# Design review: a minibinder for an HTH LysR-type domain-containing protein

Target sequence: MSPRLRAVAHLRLRLSDDLSIGPGKARLLEAIAETGSIAAAGRRLKMSYKRAWSLVEEMNRAFAEPLVTSARGGSSGGGASLTATGRQVAAGYRRVEERAEAAVAEEISALRSLLAPTGTPQEGSRNEK

Starting binder, 91 residues: HKEIEILKKILIELGKIGDKIFSRSQKLRELKKKDPKNAKEIEKMIEDLEKQKDIVFYLSDKVAKEIKKLMKENGISTDGFPFSDKKNDDV

The site on this LysR-type helix-turn-helix protein is mostly helical. Binder helix 1 runs past target Ala39, Tyr49 and Trp53, with its Asp19 hydrogen bonding around target Ser37 and its Phe22 in a hydrophobic patch beside Trp53. Binder helix 2 also rests on Tyr49 and Trp53, while the C-terminal tail reaches target Gly22 and Gly24. All structures and binding outcomes here are computed, not measured.

## 1. Lys53Ala

When Lys53Ala is introduced, the predicted complex is about as tight as the starting one. Binder Lys53, in helix 2, lies against target Trp53, and alanine still touches that ring. Neither the long chain nor its charge seems necessary here. The starting design remains the running best.

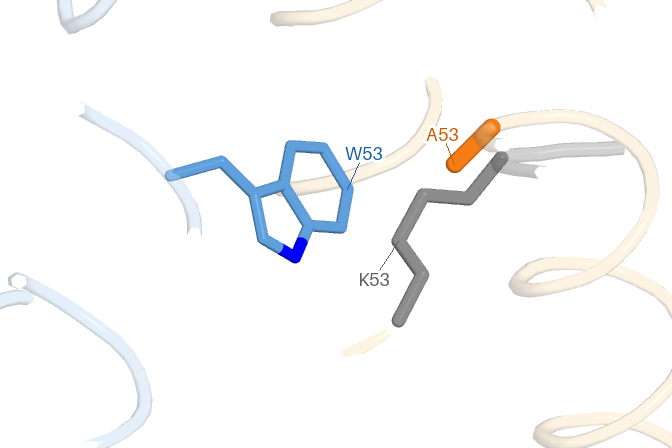
Lys53Ala beside target Trp53, with the old side chain gray, the new one orange and target residues blue. Dashes in these pictures mark polar contacts in a single prediction; the text goes by what most predictions agree on, which may be fewer bonds.

## 2. Phe22Ser

With Phe22Ser, the binder's predicted affinity is roughly level with the running best. Binder Phe22 fits among target Ile38, Trp53, Val56, Val68, Thr69 and Ala80, whereas serine reaches only Trp53. Binder Leu11 and Asp19 gain contacts with target Tyr49 and Trp53 respectively, which may offset the loss, but the contacts do not fully explain such tolerance. Phe22 stays.

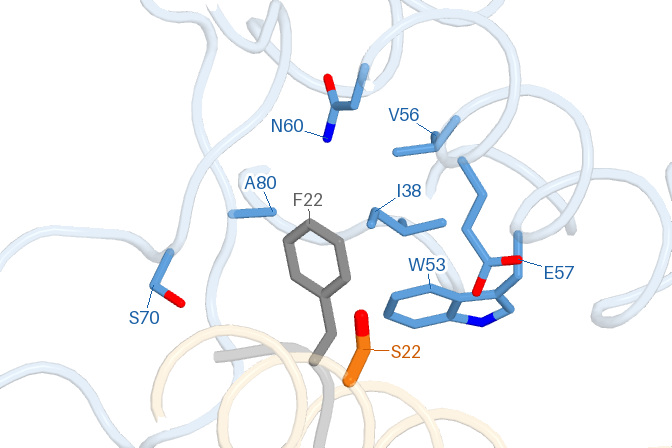
Phe22Ser among target Ile38, Trp53, Val56 and Ala80.

## 3. Ser23Thr

Ser23Thr is expected to leave the binder holding the target less tightly. Binder Ser23, in helix 1, sits against target Gly78. Threonine instead touches target Ser70 and hydrogen bonds to the Gly79 backbone, while binder Gln26 and Lys27 lose their contacts with target Thr69 and Ser70. The added methyl may crowd this edge of the site, and serine is kept.

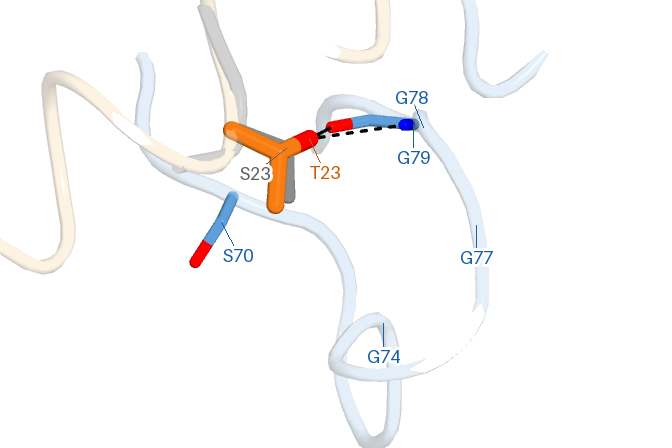
Ser23Thr near target Ser70, Gly78 and Gly79.

## 4. Gly15Ala

The Gly15Ala mutation boosts predicted affinity for the target. Glycine at this helix 1 position only grazes target Ala39 and Tyr49, and alanine packs against both. Its methyl probably fills a small gap, and alanine also favors a helix more than glycine does. The gain comes even though binder Asp19 gives up its hydrogen bond to the target Ile38 backbone. This candidate becomes the running best.

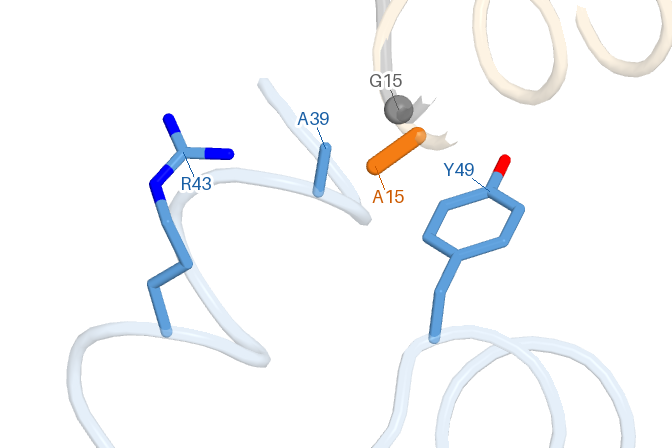
Gly15Ala with target Ala39, Arg43 and Tyr49.

## 5. Lys53Ser

For Lys53Ser, the computed verdict is strongly detrimental. Serine still touches target Trp53, but binder Ile12, Ala15 and Asp19 lose contacts with target Arg43, Tyr49 and Ala39 respectively. A new salt bridge from binder Arg29 to target Glu57 does not compensate.

Alanine was tolerated here, albeit before Gly15Ala, so lost length or charge is an unlikely explanation alone. Serine's polarity or lower helix propensity may be responsible. Lys53 stays.

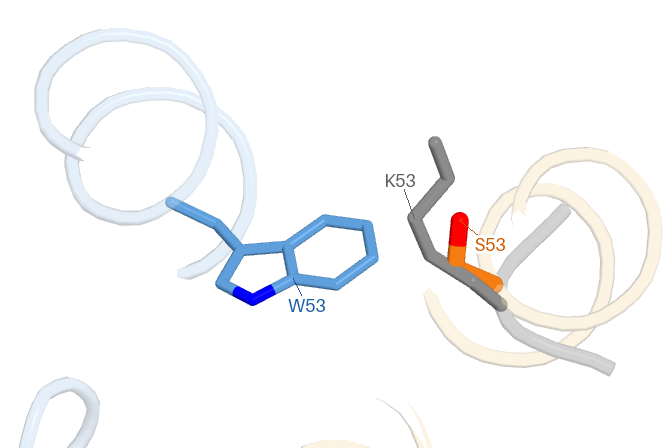
Lys53Ser beside target Trp53.

## 6. Ile12Arg + Phe22Ile + Pro82Gln

Here is the prediction for Ile12Arg + Phe22Ile + Pro82Gln: binding is sharply down. Binder Ile12 rests on target Arg43, whereas arginine finds no stable partner and may be repelled by the like charge. Ile22 keeps target Trp53 but loses the rest of the hydrophobic patch. Gln82, like the proline before it, only brushes target Lys46.

Binder Asp19 also loses its hydrogen bonds to target Ser37 and Ala39. No single mutation can be blamed, and none is kept.

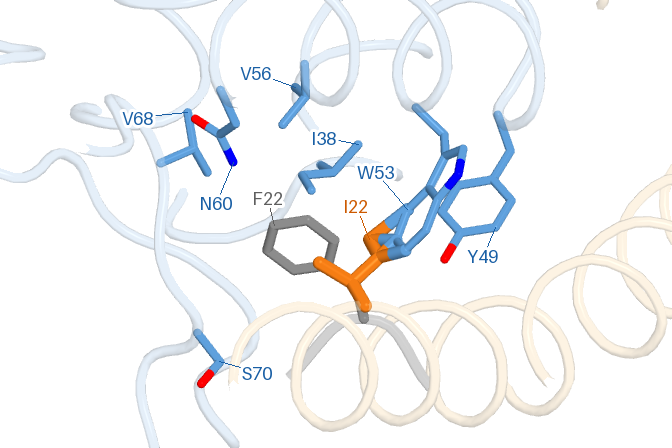
Phe22Ile among target Ile38, Trp53, Val56 and Val68.

## 7. Lys16Glu + Ser25Ile + Asp89Tyr

When Lys16Glu + Ser25Ile + Asp89Tyr is introduced, the modelled complex is tighter. Binder Ser25, in helix 1, has no lasting target contact, but isoleucine reaches target Trp53, offering a hydrophobic surface to the indole ring. Glu16 only skims target Ala39 and Arg43, though its negative charge may suit that arginine. In the tail, Tyr89 makes a backbone hydrogen bond to target Arg12, replacing the faint contacts of aspartate.

The salt bridge from binder Arg29 to target Glu57 also forms. Ile25 is a plausible contributor, but its effect is not isolated. All three mutations pass into the new running best.

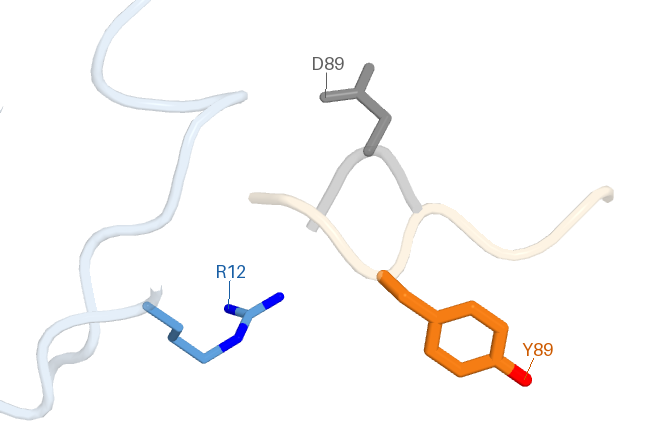
Asp89Tyr near target Arg12, with the old binder laid onto the new pose.

## 8. Asp19Glu + Lys27Arg + Asp90Leu

With Asp19Glu + Lys27Arg + Asp90Leu, the binder is predicted to rank below the running best. Glu19 keeps hydrogen bonds to target Ser37 and Ala39 and adds one to the Ile38 backbone, but loses aspartate's side-chain bond and packing with Tyr49. Binder Arg27 only grazes target Ser70, which lysine rested against.

Leu90 gives up the salt bridge to target Arg27, the backbone bond to Gly24 and the contact with Pro23. Any of these losses could contribute, and the set is dropped.

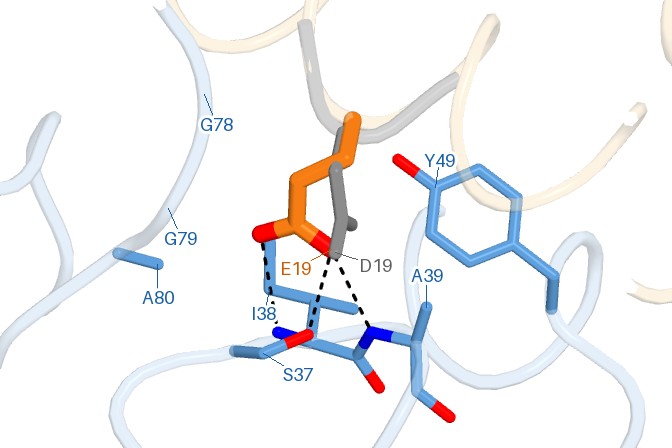
Asp19Glu with target Ser37, Ile38, Ala39, Tyr49 and Gly78.

## 9. Tyr89Met

Tyr89Met is expected to leave the binder holding the target about as tightly. The backbone hydrogen bond to target Arg12 fades to a glancing contact, while binder Phe83 settles against target Lys46, Met47 and Ser48. The tail may simply exchange one set of contacts for another. Tyr89 stays.

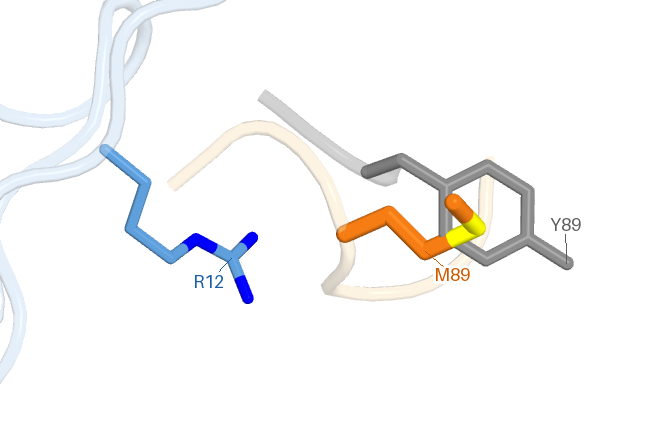
Tyr89Met near target Arg12.

## 10. Asp90Glu

The Asp90Glu mutation largely spares predicted affinity. Glutamate keeps the negative charge, yet it retains none of aspartate's contacts with target Pro23, Gly24 and Arg27. Those interactions therefore seem to add little, which cautions against blaming their loss for the outcome of candidate 8. The running best is unchanged.

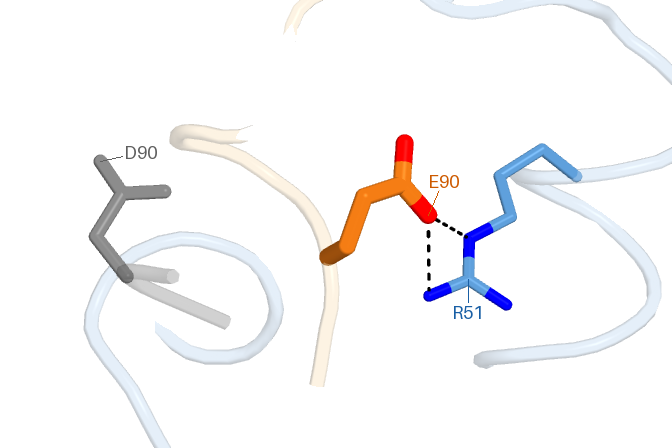
Asp90Glu with target Arg51, the old binder laid onto the new pose.

## 11. Glu16Pro

For Glu16Pro, the computed verdict is severely detrimental. Binder Glu16 makes only faint contact with target Ala39 and Arg43, so little is lost directly. However, proline lacks the amide hydrogen that a helix needs and probably distorts helix 1. Consistent with this, binder Ile12 leaves target Arg43, and Ala15 leaves target Ala39 and Tyr49. Glu16 is retained.

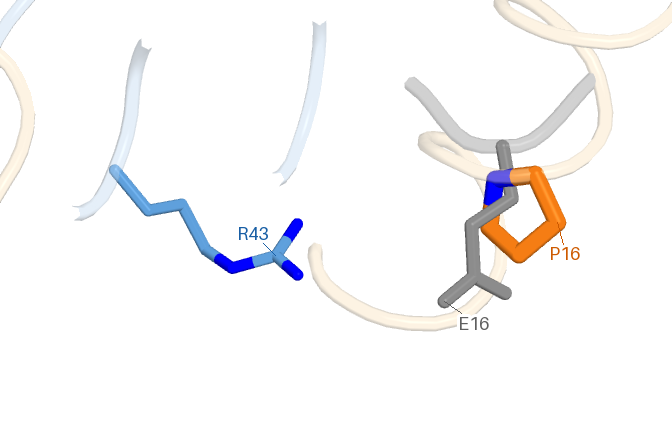
Glu16Pro near target Arg43.

## 12. Ala15Glu

Here is the prediction for Ala15Glu: binding is essentially flat. Glutamate still lies against target Tyr49 and trades the Ala39 contact for a salt bridge with target Arg43. The position evidently has room for more than a methyl. Alanine and glutamate both favor helices and both reach Tyr49, which may be their shared advantage over glycine. Ala15 stays.

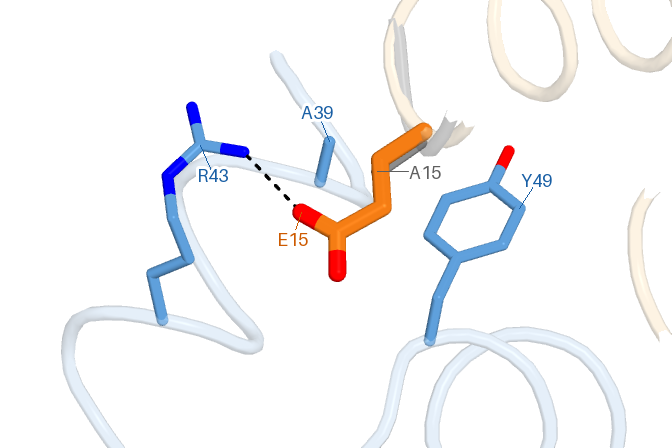
Ala15Glu with target Ala39, Arg43 and Tyr49.

## 13. Phe22Leu + Pro82Arg + Val91Asp

When Phe22Leu + Pro82Arg + Val91Asp is introduced, the predicted complex is much weaker. Leu22 keeps target Trp53 and Val56 and touches Glu57, but loses Ile38 and Val68. Arg82 gives up proline's packing on target Lys46 and Met47, perhaps through repulsion from the lysine. Asp91 preserves valine's contacts with target Gly22 and Leu55 and adds a salt bridge to Arg51.

The binder also shifts position, drawing its Ile12 off target Arg43 and its Ala15 off target Ala39. The cause cannot be assigned to one mutation, and all are discarded.

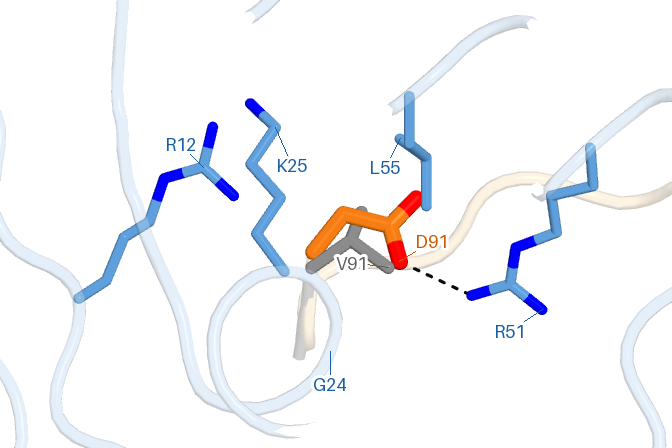
Val91Asp with target Gly24, Arg51 and Leu55.

## 14. Tyr89Phe

With Tyr89Phe, the binder is predicted to rank alongside the running best. Removing the hydroxyl leaves this tail residue with no persistent target contact, and its backbone bond to target Arg12 disappears. Together with the methionine result, this suggests that neither the bond nor tyrosine itself is essential. Tyr89 is carried on.

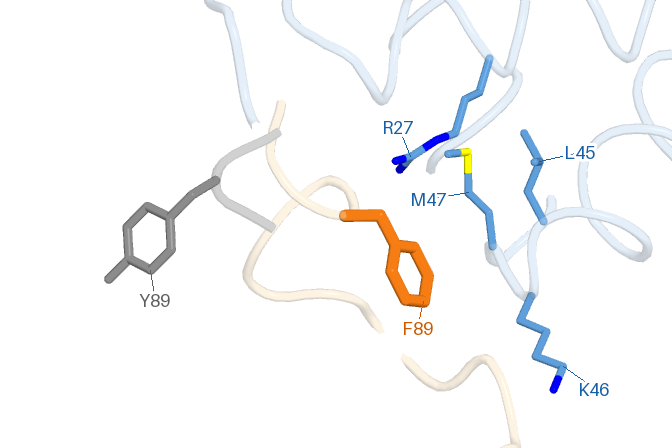
Tyr89Phe with target Arg27, Lys46 and Met47, the old binder laid onto the new pose.

## 15. Phe22Leu + Phe57Leu + Tyr89Ser

Phe22Leu + Phe57Leu + Tyr89Ser is expected to leave the binder holding the target far less tightly. Leu22 touches only target Trp53. In helix 2, Leu57 keeps phenylalanine's partners, target Tyr49, Lys50 and Trp53, though with a smaller side chain. Ser89 loses the bond to target Arg12.

Binder Ile12 and Ala15 again come away from target Arg43 and Ala39. Both Leu22 candidates show this, which casts suspicion on leucine without isolating it. The running best stands.

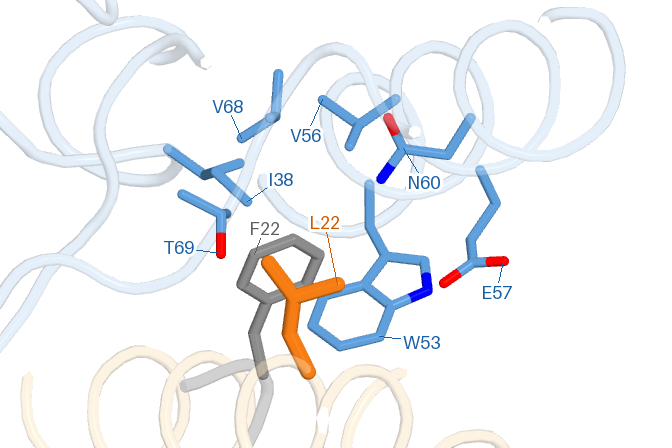
Phe22Leu among target Ile38, Trp53, Val56 and Val68.

## 16. Asp19Glu + Phe22Tyr + Val91Pro

The Asp19Glu + Phe22Tyr + Val91Pro combination badly compromises predicted affinity. Tyr22 keeps the hydrophobic contacts and adds hydrogen bonds to target Asn60 and the Val68 backbone. Pro91 retains target Gly22 and Leu55 and also touches Lys25.

As in candidate 8, Glu19 loses the side-chain bond to target Tyr49, and binder Ala15 leaves target Ala39. The longer acid may push helix 1 out of place, although it is never tested alone. These mutations are not kept.

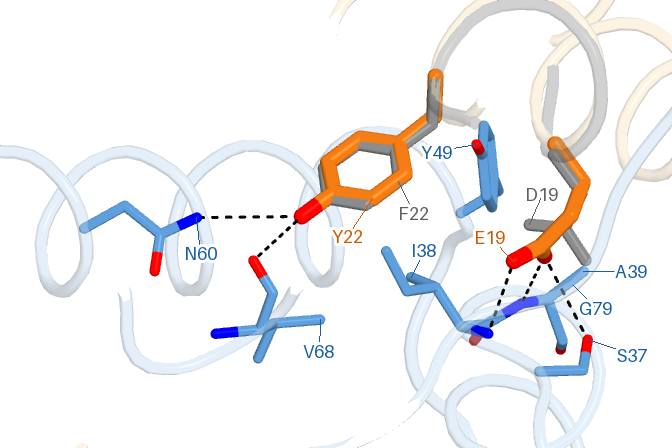
Phe22Tyr and Asp19Glu with target Ser37, Ile38, Tyr49, Asn60 and Val68.

## The best design

Candidate 7 is the overall best, carrying Gly15Ala + Lys16Glu + Ser25Ile + Asp89Tyr. It is predicted to bind far better than the starting design, and its interface is modelled with confidence.

Final sequence: HKEIEILKKILIELAEIGDKIFSRIQKLRELKKKDPKNAKEIEKMIEDLEKQKDIVFYLSDKVAKEIKKLMKENGISTDGFPFSDKKNYDV

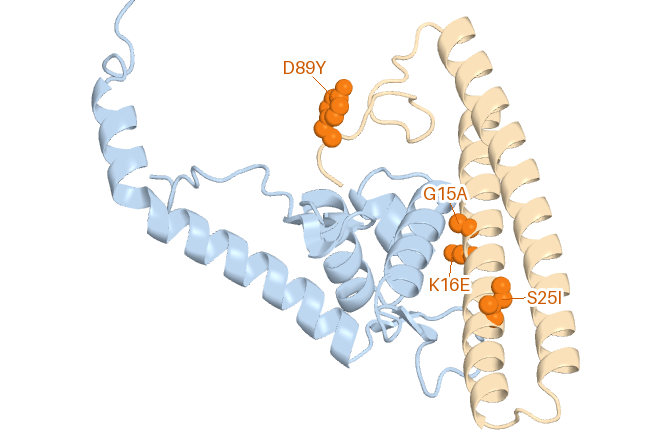
The whole final complex, with the target pale blue, the binder pale orange and the side chains that differ from the start as orange spheres.

## What this target wants

The predictions favor an unbroken helix 1 seated against target Ala39, Tyr49 and Trp53. Binder position 15 does well with alanine or glutamate, and the short acid Asp19 is the best-supported partner for target Ser37, Ala39 and Tyr49. Hydrophobic binder residues Ile21, Phe22, Ile25 and Phe57 surround target Trp53, while binder Ile12 rests on target Arg43.

Phenylalanine is the safest choice at binder position 22. Serine is tolerated in the starting design, but isoleucine, leucine and tyrosine appear only in combinations predicted to be much weaker. Tail positions 89 and 90 are more forgiving.

The predictions argue against proline at binder position 16, threonine at 23 and serine at 53. They also give little reason to chase a new salt bridge or hydrogen bond if it unseats binder Ala15 and Asp19.